# Substitutions in an antibody Fv against an ArsR family regulator

The target was a transcriptional regulator of the ArsR family, and the binder was an antibody Fv made of heavy and light variable domains.

Target sequence: MLKRPVGGQRLEILEWLRDPAAHFPPQRHGDPVEDGVTAAAVAAKLGVPLAVATTHLGLLAGIGAVRTKKIRWRTFYRPDEVRIAEVARMFEKGW

Starting design: VH: EVTLKESGPALVKPTQTLTLTCTFSGFSLTSAPIAVGWIRQPPGKALEWLANIWSSDDKNYNPSLKNRLTISKDTSKNQVVLTMTNMDPVDTATYYCARSDESVFLVWGQGTMVTVSS VL: DIQMTQSPSSLSASVGDRVTITCLASEDIYGDLAWYQQKPGKAPKLLIYAADVLQSGVPSRFSGSGSGTDYTLTISSLQPEDFATYYCQQNYSDALTFGGGTKVEIK

Predicted starting complex, target first:
């Protein structure tokens, strides 16, 4: 069970997804702003294995903080701004 | 640790239906957009992809084998099941299941050899 | 379906050699290319995905490159544990396909 950690990786991912042009290189597939960011890009930025990034993104999607879009085999992750605000309030309340 | 293990019959007669089960641990097919896939390899030959099933329950099949394949999952048991109908001696192969992220197979089971013979 | 043609089908090399294996796709796959290593009697192991991204735990002597239809796996200094069969796989299309394999043998 996640607690509200200072500098937690999932919170960092959410911040990066809200401004992907500032945080991620151009993608070969899909537009980071319009479609979202891939798990591979998140893995590279965190310096973690792909499976770890996929796990983080899956948990964020499960609570509704990110939305997913599948193009061919590739999943793109983009923020749900309304849900992120709700999730941030839950973190502040100490879960 | 992510692990997968294939189970099923070692010997199948021609025309019978093969049922293989993949039991896995260290992840779940519930919320993360990942899949479990099946790949086979005839002795001394190349790998051939068969099917994927995603957490979303989306399924993808090798087009050349689509009429013979059915893939399903039981998320409460961490199992994926593949059925392949009308088995033929040319289907003799080692069958692998594997965890797939973005259709790249990150972790594989040890494989199970299936021989199709009278 | 996208055909993946590997070359060579086999090669012999000595420890310390630089080894290059090529994979040609029948159409552009836009870098959606993975490399696997398989030792006899074992399951394949992922080495590289997205053409040039090294999987965690894979030695840095392995590298991938390429674009469009032409992709390359390079082993900069072959080690005894690298004698294996190598496969490429495209994940661009809905029908995943593997190359025919390249067997790297001791010589």
């Amino acid at each position: 069970m996640l607690k509200r950690p200072v500098g937690g990786q999932r919170l960092e991912i959410l911040e990066w997804l809200r401004d992907p042009a500032a945080h991620f290189p151009p993608q070969r597939h899909g537009d980071p702003v319009e479609d979202g960011v891939t798990a591979a890009a998140v893995a590279a930025k965190l310096g973690v294995p792909l499976a770890v990034a996929t796990t983080h993104l899956g948990l964020l999607a499960g609570i509704g903080a990110v939305r997913t879009k599948k193009i061919r085999w590739r999943t793109f992750y983009r923020p749900d701004e309304v849900r992120i605000a709700e999730v941030a309030r839950m973190f502040e309340k100490g879960w | 640790e992510v692990t997968l293990k294939e189970s099923g019959p070692a010997l199948v007669k021609p025309t019978q239906t093969l049922t293989l089960t993949c039991t896995f641990s260290g992840f779940s097919l519930t919320s993360a957009p990942i899949a479990v896939g099946w790949i086979r390899q005839p002795p001394g030959k190349a790998l051939e992809w068969l099917a994927n099933i995603w957490s979303s329950d989306d399924k993808n099949y090798n087009p050349s084998l689509k009429n013979r394949l059915t893939i399903s999952k039981d998320t409460s048991k961490n199992q994926v099941v593949l059925t392949m109908t009308n088995m033929d001696p040319v289907d003799t192969a080692t069958y692998y299941c594997a965890r797939s992220d973005e259709s790249v197979f990150l972790v594989w089971g040890q494989g199970t050899m299936v021989t199709v013979s009278s | 379906d996208i055909q993946m043609t590997q070359s060579p089908s086999s090669l012999s090399a000595s420890v310390g050699d630089r080894v290059t294996i090529t994979c040609l796709a029948s159409e552009d796959i836009y870098g959606d290319l993975a490399w696997y290593q398989q030792k006899p009697g074992k399951a394949p192991k992922l080495l590289i995905y997205a053409a040039d991204v090294l999987q965690s735990g894979v030695p840095s002597r392995f590298s991938g490159s390429g674009s469009g239809t032409d992709y390359t796996l390079t082993i900069s200094s072959l080690q005894p544990e690298d004698f294996a069969t190598y496969y490429c796989q495209q994940n661009y299309s809905d029908a995943l396909t593997f190359g025919g394999g390249t067997k790297v043998e001791i010589k």

The site on the target included a helical face bearing L50, A51 and T54, a strand-and-loop segment from K70 to Y77, and a loop carrying R28 and H29. Binder residues are labelled heavy or light, and numbering runs sequentially along each chain. All structures and binding effects described here were inferred by computation, and none was observed experimentally. Each design was built on and compared with the reference, the best design up to that point.

## 1. Heavy S31D/D58I and light G31D

The design carrying heavy S31D/D58I and light G31D scored below the starting reference. The original residues had only grazed the target: heavy S31 at G58 and G62, heavy D58 at K70, and light G31 at R28. The variant could not be placed reliably, so its contacts offered no explanation, and the reference was retained.

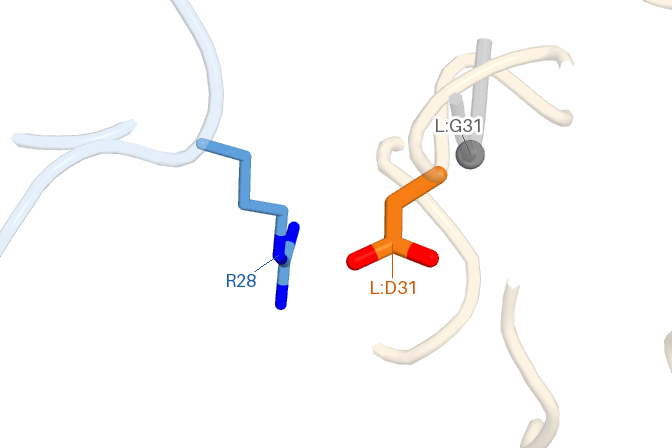
Light G31D is shown near target R28, with the old side chain in gray, the new one in orange and the target in blue. Here and below, any dashes link polar atoms that lie close in one sampled model; a bond that most other predictions lack is treated as absent in the text.

## 2. Heavy S103G

Heavy S103G, in CDR-H3, was predicted to bind better and became the reference. The serine had rested against target W73, whereas glycine only brushed it, and neighbouring heavy E102 gained packing against target R74. Glycine lacks a side chain and permits more backbone conformations, so it may have let the loop settle more comfortably beside the bulky tryptophan.

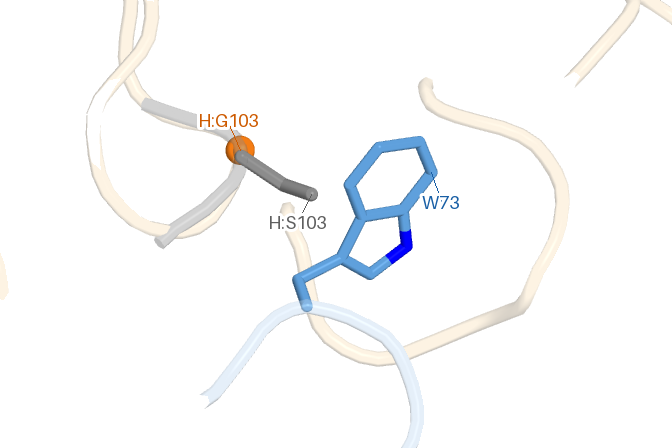
Heavy S103G is shown beside target W73.

## 3. Heavy R99K

With heavy R99K, also in CDR-H3, the modelled interaction got weaker, and arginine was kept. It had made marginal contact with target A51 and T54, while lysine held no consistent contact. Heavy D101 lost its hydrogen bond to target T54, heavy L106 left target A51, and heavy P33 left target Y77. Heavy E102 did gain contacts with target W73 and the T75 backbone. Since the charge was conserved, arginine's shape or hydrogen bonding may have helped position its neighbours.

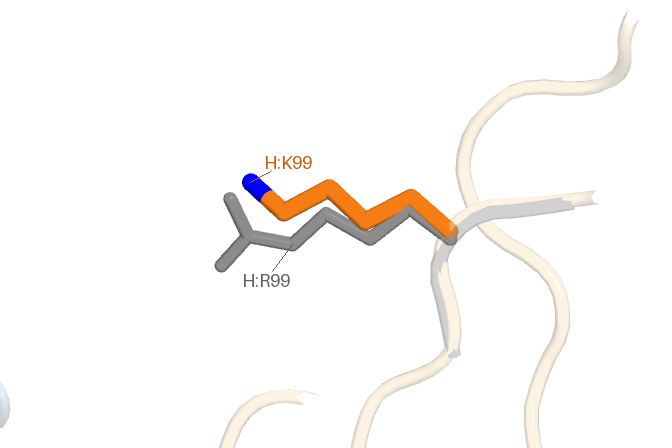
Heavy R99K is shown with the old binder laid onto the new pose and no target residue near enough to draw.

## 4. Heavy D101P and light Y30A

Combining heavy D101P with light Y30A was expected to reduce affinity, and neither was adopted. Heavy D101 in CDR-H3 had lain against target L50 and hydrogen-bonded to T54. Light Y30 in CDR-L1 had met target H29 through packing and a backbone hydrogen bond. No dependable pose emerged, but proline lacks the carboxylate and alanine the aromatic ring, so either change could have contributed.

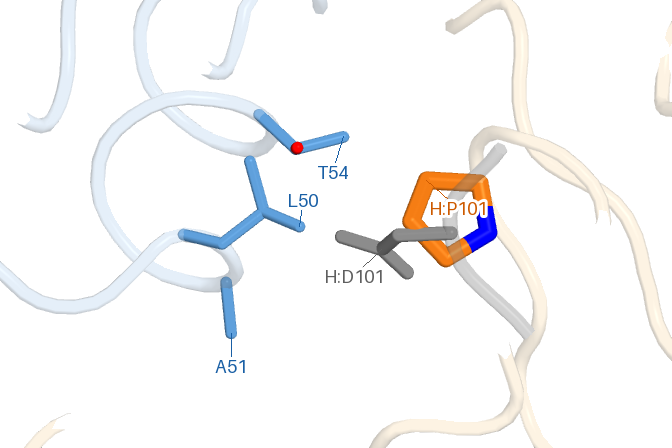
Heavy D101P is shown with target L50, A51 and T54.

## 5. Heavy R99K/D101L and light D94K

Heavy R99K/D101L with light D94K was predicted to bind worse and was set aside. Heavy K99 again had no stable partner. Heavy L101 merely skimmed target T54, without the aspartate's hydrogen bond or its packing against L50. In CDR-L3, light K94 still touched target R72, but a salt bridge had become a meeting of like charges.

Heavy P33 and L106 also lost packing, although heavy E102 reached target W73. Because heavy R99K had already scored lower alone, the cost of the other substitutions remained uncertain.

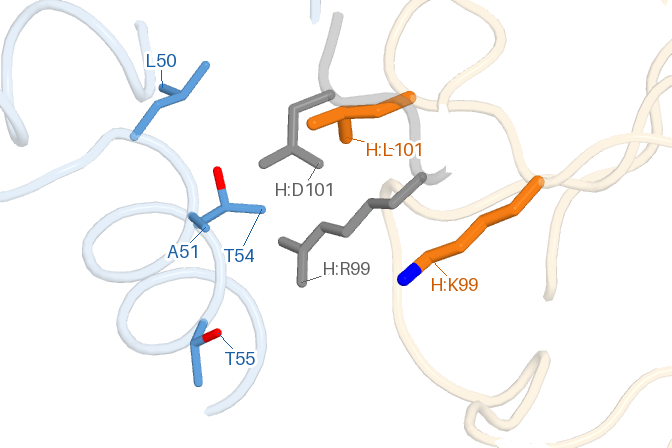
Heavy R99K/D101L is shown with target L50, A51, T54 and T55.

## 6. Light S56T

Light S56T, in CDR-L2, scored about level with the reference, which stayed in place. Both serine and threonine sat against target P49, suggesting room for the extra methyl group but little benefit from it. Elsewhere, light Y92 lost its packing against target H29.

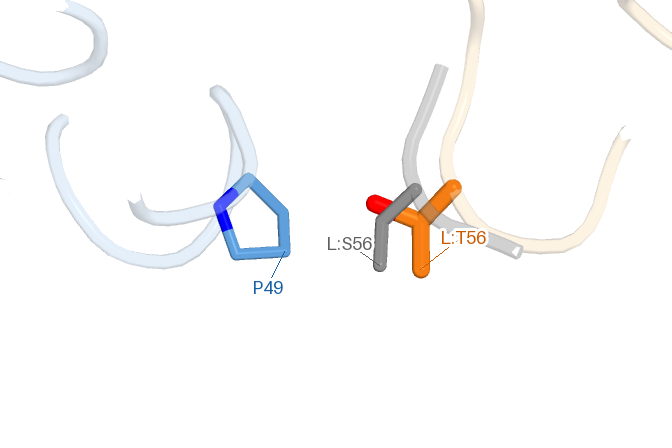
Light S56T is shown next to target P49.

## 7. Heavy D58Q and light D32N

Heavy D58Q together with light D32N weakened the modelled interaction, so both aspartates stayed. Heavy D58 in CDR-H2 had packed against target K70 and formed a salt bridge with it, where glutamine offered a hydrogen bond. Light D32 in CDR-L1 had engaged target H29 and formed a salt bridge with R74, where asparagine made only a hydrogen bond to R74.

Other binder residues gained contacts with target T54, A40 and R28 and lost contacts with T75 and H29. The likeliest reading was that neutral amides replaced charge pairs poorly, although the two positions were not separated.

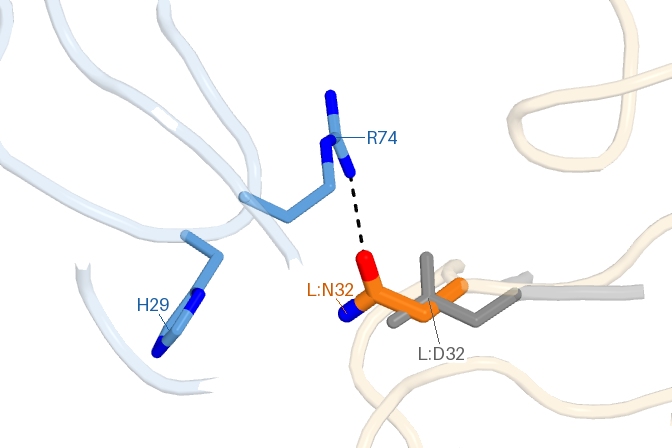
Light D32N is shown with target H29 and R74.

## 8. Heavy A32T/N60F/D101K

Heavy A32T/N60F/D101K scored far below the reference and was discarded. Heavy A32 had lightly touched target T54 and G58, heavy N60 had leaned on target W73, and heavy D101 had engaged target L50 and T54. The variant's placement was uncertain. All three side chains grew and one reversed its charge, making crowding or loss of the T54 hydrogen bond plausible causes.

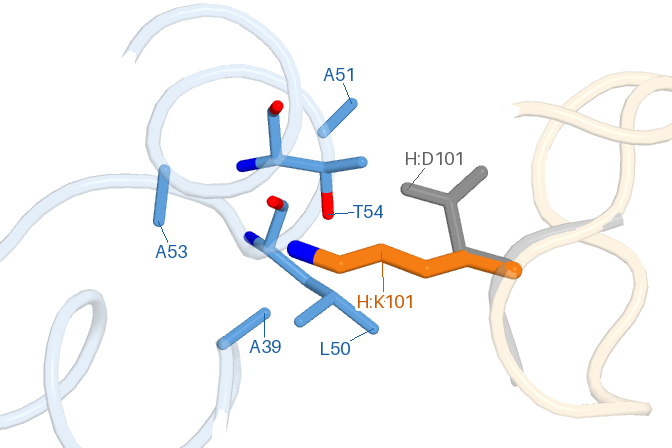
Heavy D101K is shown with the variant laid onto the earlier design's pose, near target A39, L50, A51, A53 and T54.

## 9. Heavy P33G/N60D/E102D

Heavy P33G/N60D/E102D left predicted binding about the same and was not carried forward. In CDR-H1, heavy G33 kept only a faint touch on target T75 and Y77, where proline had packed. Heavy D60 preserved the contact with target W73. Heavy D102 extended the glutamate's packing on target R74 to W73 and T75, and hydrogen-bonded to the side chain and backbone of T75.

The heavy A32 backbone also gained a hydrogen bond to target Y77, and light Y49 reached target A40. Gains and losses may have cancelled.

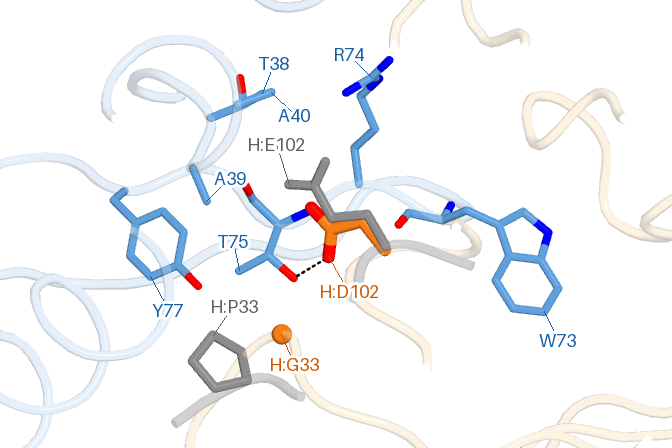
Heavy P33G/E102D is shown with target T38, A39, A40, W73, R74, T75 and Y77.

## 10. Heavy N52L/W54L and light D32L

Heavy N52L/W54L with light D32L was expected to reduce affinity greatly, leaving the reference unchanged. In CDR-H2, heavy N52 and W54 had both contacted target W73, and heavy W54 also lay against target K70. Light D32 had held target H29 and R74. The model gave no trustworthy arrangement, but leucine supplies neither a broad aromatic face nor polar bonding, which may explain the decline.

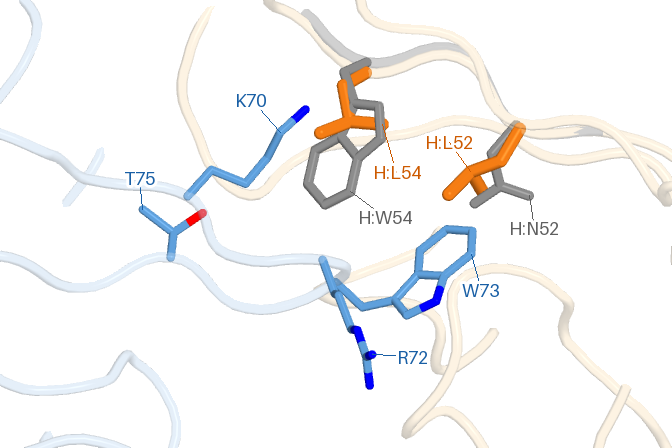
Heavy N52L/W54L is shown with the variant laid onto the earlier design's pose, near target K70, R72, W73 and T75.

## 11. Heavy N52D and light N91P/L96Y

Under heavy N52D and light N91P/L96Y, the modelled interaction got much weaker, and the design was dropped. All three original residues had bordered target W73, with heavy N52 and light L96 packed against it and light N91 just within reach. Added charge, a constrained CDR-L3 backbone or a larger ring could each have disturbed this pocket. Without a reliable pose, the cause remained open.

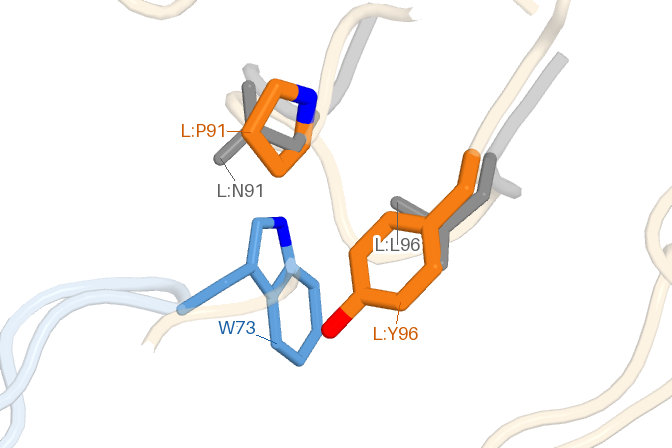
Light N91P/L96Y is shown around target W73.

## 12. Heavy D58F

Heavy D58F was predicted to bind worse and was not kept. Aspartate had provided packing and a salt bridge to target K70, and the phenylalanine variant could not be positioned with confidence. This single substitution suggested that the lysine favored an acidic partner, consistent with the earlier combinations containing isoleucine or glutamine here.

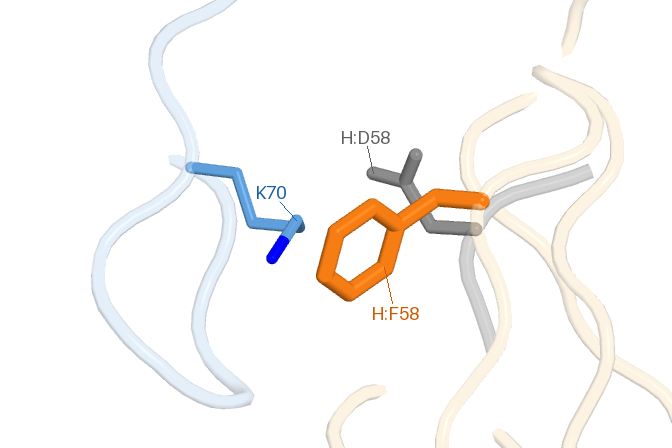
Heavy D58F is shown beside target K70.

## 13. Heavy I34D/N52L and light S56T

Heavy I34D/N52L with light S56T scored below the reference and did not replace it. The original residues had packed against target T54, W73 and P49, respectively, and the new contacts could not be assigned reliably. Since light S56T alone had changed little, suspicion fell on the heavy substitutions, which put a charge at a nonpolar side chain's position and removed an amide beside target W73.

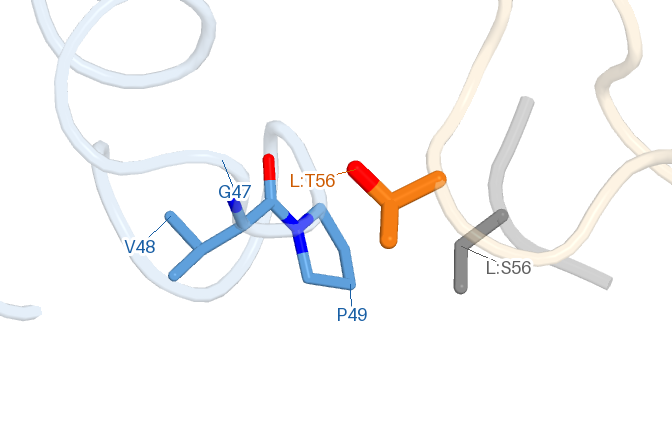
Light S56T is shown with target G47, V48 and P49.

## 14. Heavy S31L and light S93G

Heavy S31L with light S93G was expected to enhance affinity, and both entered the reference. Heavy S31 in CDR-H1 had grazed target G58 and G62, and leucine extended that slight contact to L59. Light G93 in CDR-L3 preserved the serine's backbone hydrogen bond to target W73, which required no side chain. Extra nonpolar surface near the helix or greater loop freedom may have helped, but the small contact changes did not settle the question.

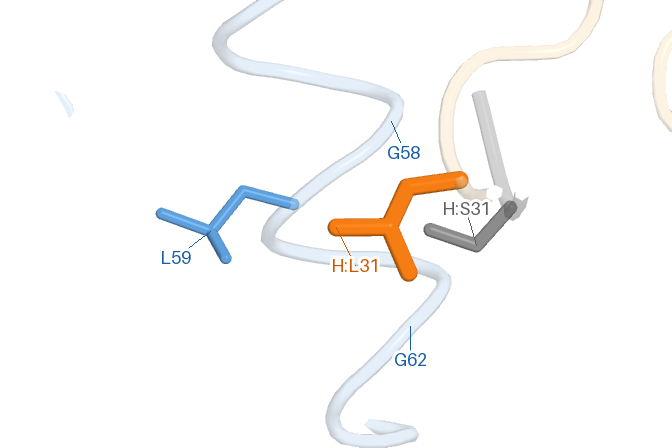
Heavy S31L is shown with target G58, L59 and G62.

## 15. Heavy T30S/P33G/S100M

Heavy T30S/P33G/S100M scored far above the reference and replaced it. In CDR-H3, heavy S100 had made no lasting contact, whereas methionine packed against target W73. Heavy G33 exchanged proline's packing on target T75 and Y77 for glancing contacts with these and T54. Heavy position 30 had no steady target partner before or after.

Heavy L31 and D101 gained packing on target T55 and T54, respectively, and heavy E102 hydrogen-bonded to the target A39 backbone. Meanwhile, heavy N52 lost its packing on target W73, and light Y30 its contacts with target H29. A flexible, nonpolar methionine suits an aromatic ring and offered a plausible explanation, but no design isolated it.

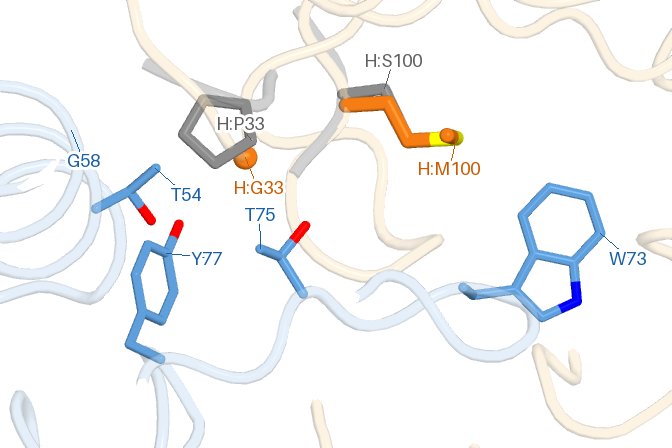
Heavy P33G/S100M is shown with target T54, G58, W73, T75 and Y77.

## The resulting binder and the target's preferences

Design 15 was the best overall and was predicted to bind far better than the start, with a confidently modelled interface. It carried heavy T30S/S31L/P33G/S100M/S103G and light S93G.

Final sequence: VH: EVTLKESGPALVKPTQTLTLTCTFSGFSLSLAGIAVGWIRQPPGKALEWLANIWSSDDKNYNPSLKNRLTISKDTSKNQVVLTMTNMDPVDTATYYCARMDEGVFLVWGQGTMVTVSS VL: DIQMTQSPSSLSASVGDRVTITCLASEDIYGDLAWYQQKPGKAPKLLIYAADVLQSGVPSRFSGSGSGTDYTLTISSLQPEDFATYYCQQNYGDALTFGGGTKVEIK

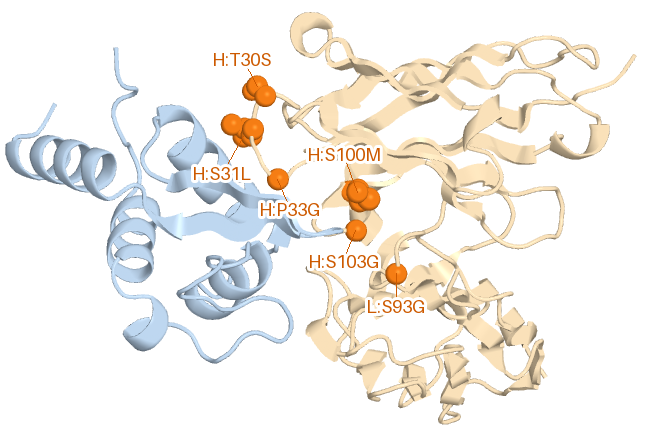
The whole final complex is shown with the target in pale blue, the binder in pale orange and side chains differing from the start as orange spheres.

The predictions favored a largely aromatic and nonpolar enclosure for target W73, formed by heavy W49, W54, N60 and M100 with light L96, and a glycine nearby at heavy 103. Around it, they favored acidic partners for the target's basic residues: heavy D58 for K70, light D94 for R72, and heavy E102 and light D32 for R74. On the helical face, the preferred design combined nonpolar heavy L31, I34 and L106 and light Y49 with arginine at heavy 99 and a hydrogen bond from heavy D101 to target T54. Light 56 accepted serine or threonine.

The clearest substitutions to avoid were heavy R99K and D58F, each tested alone. Evidence from combinations also argued against neutralizing or reversing the interface aspartates, and against replacing heavy W54 or light L96 while changing other residues around target W73.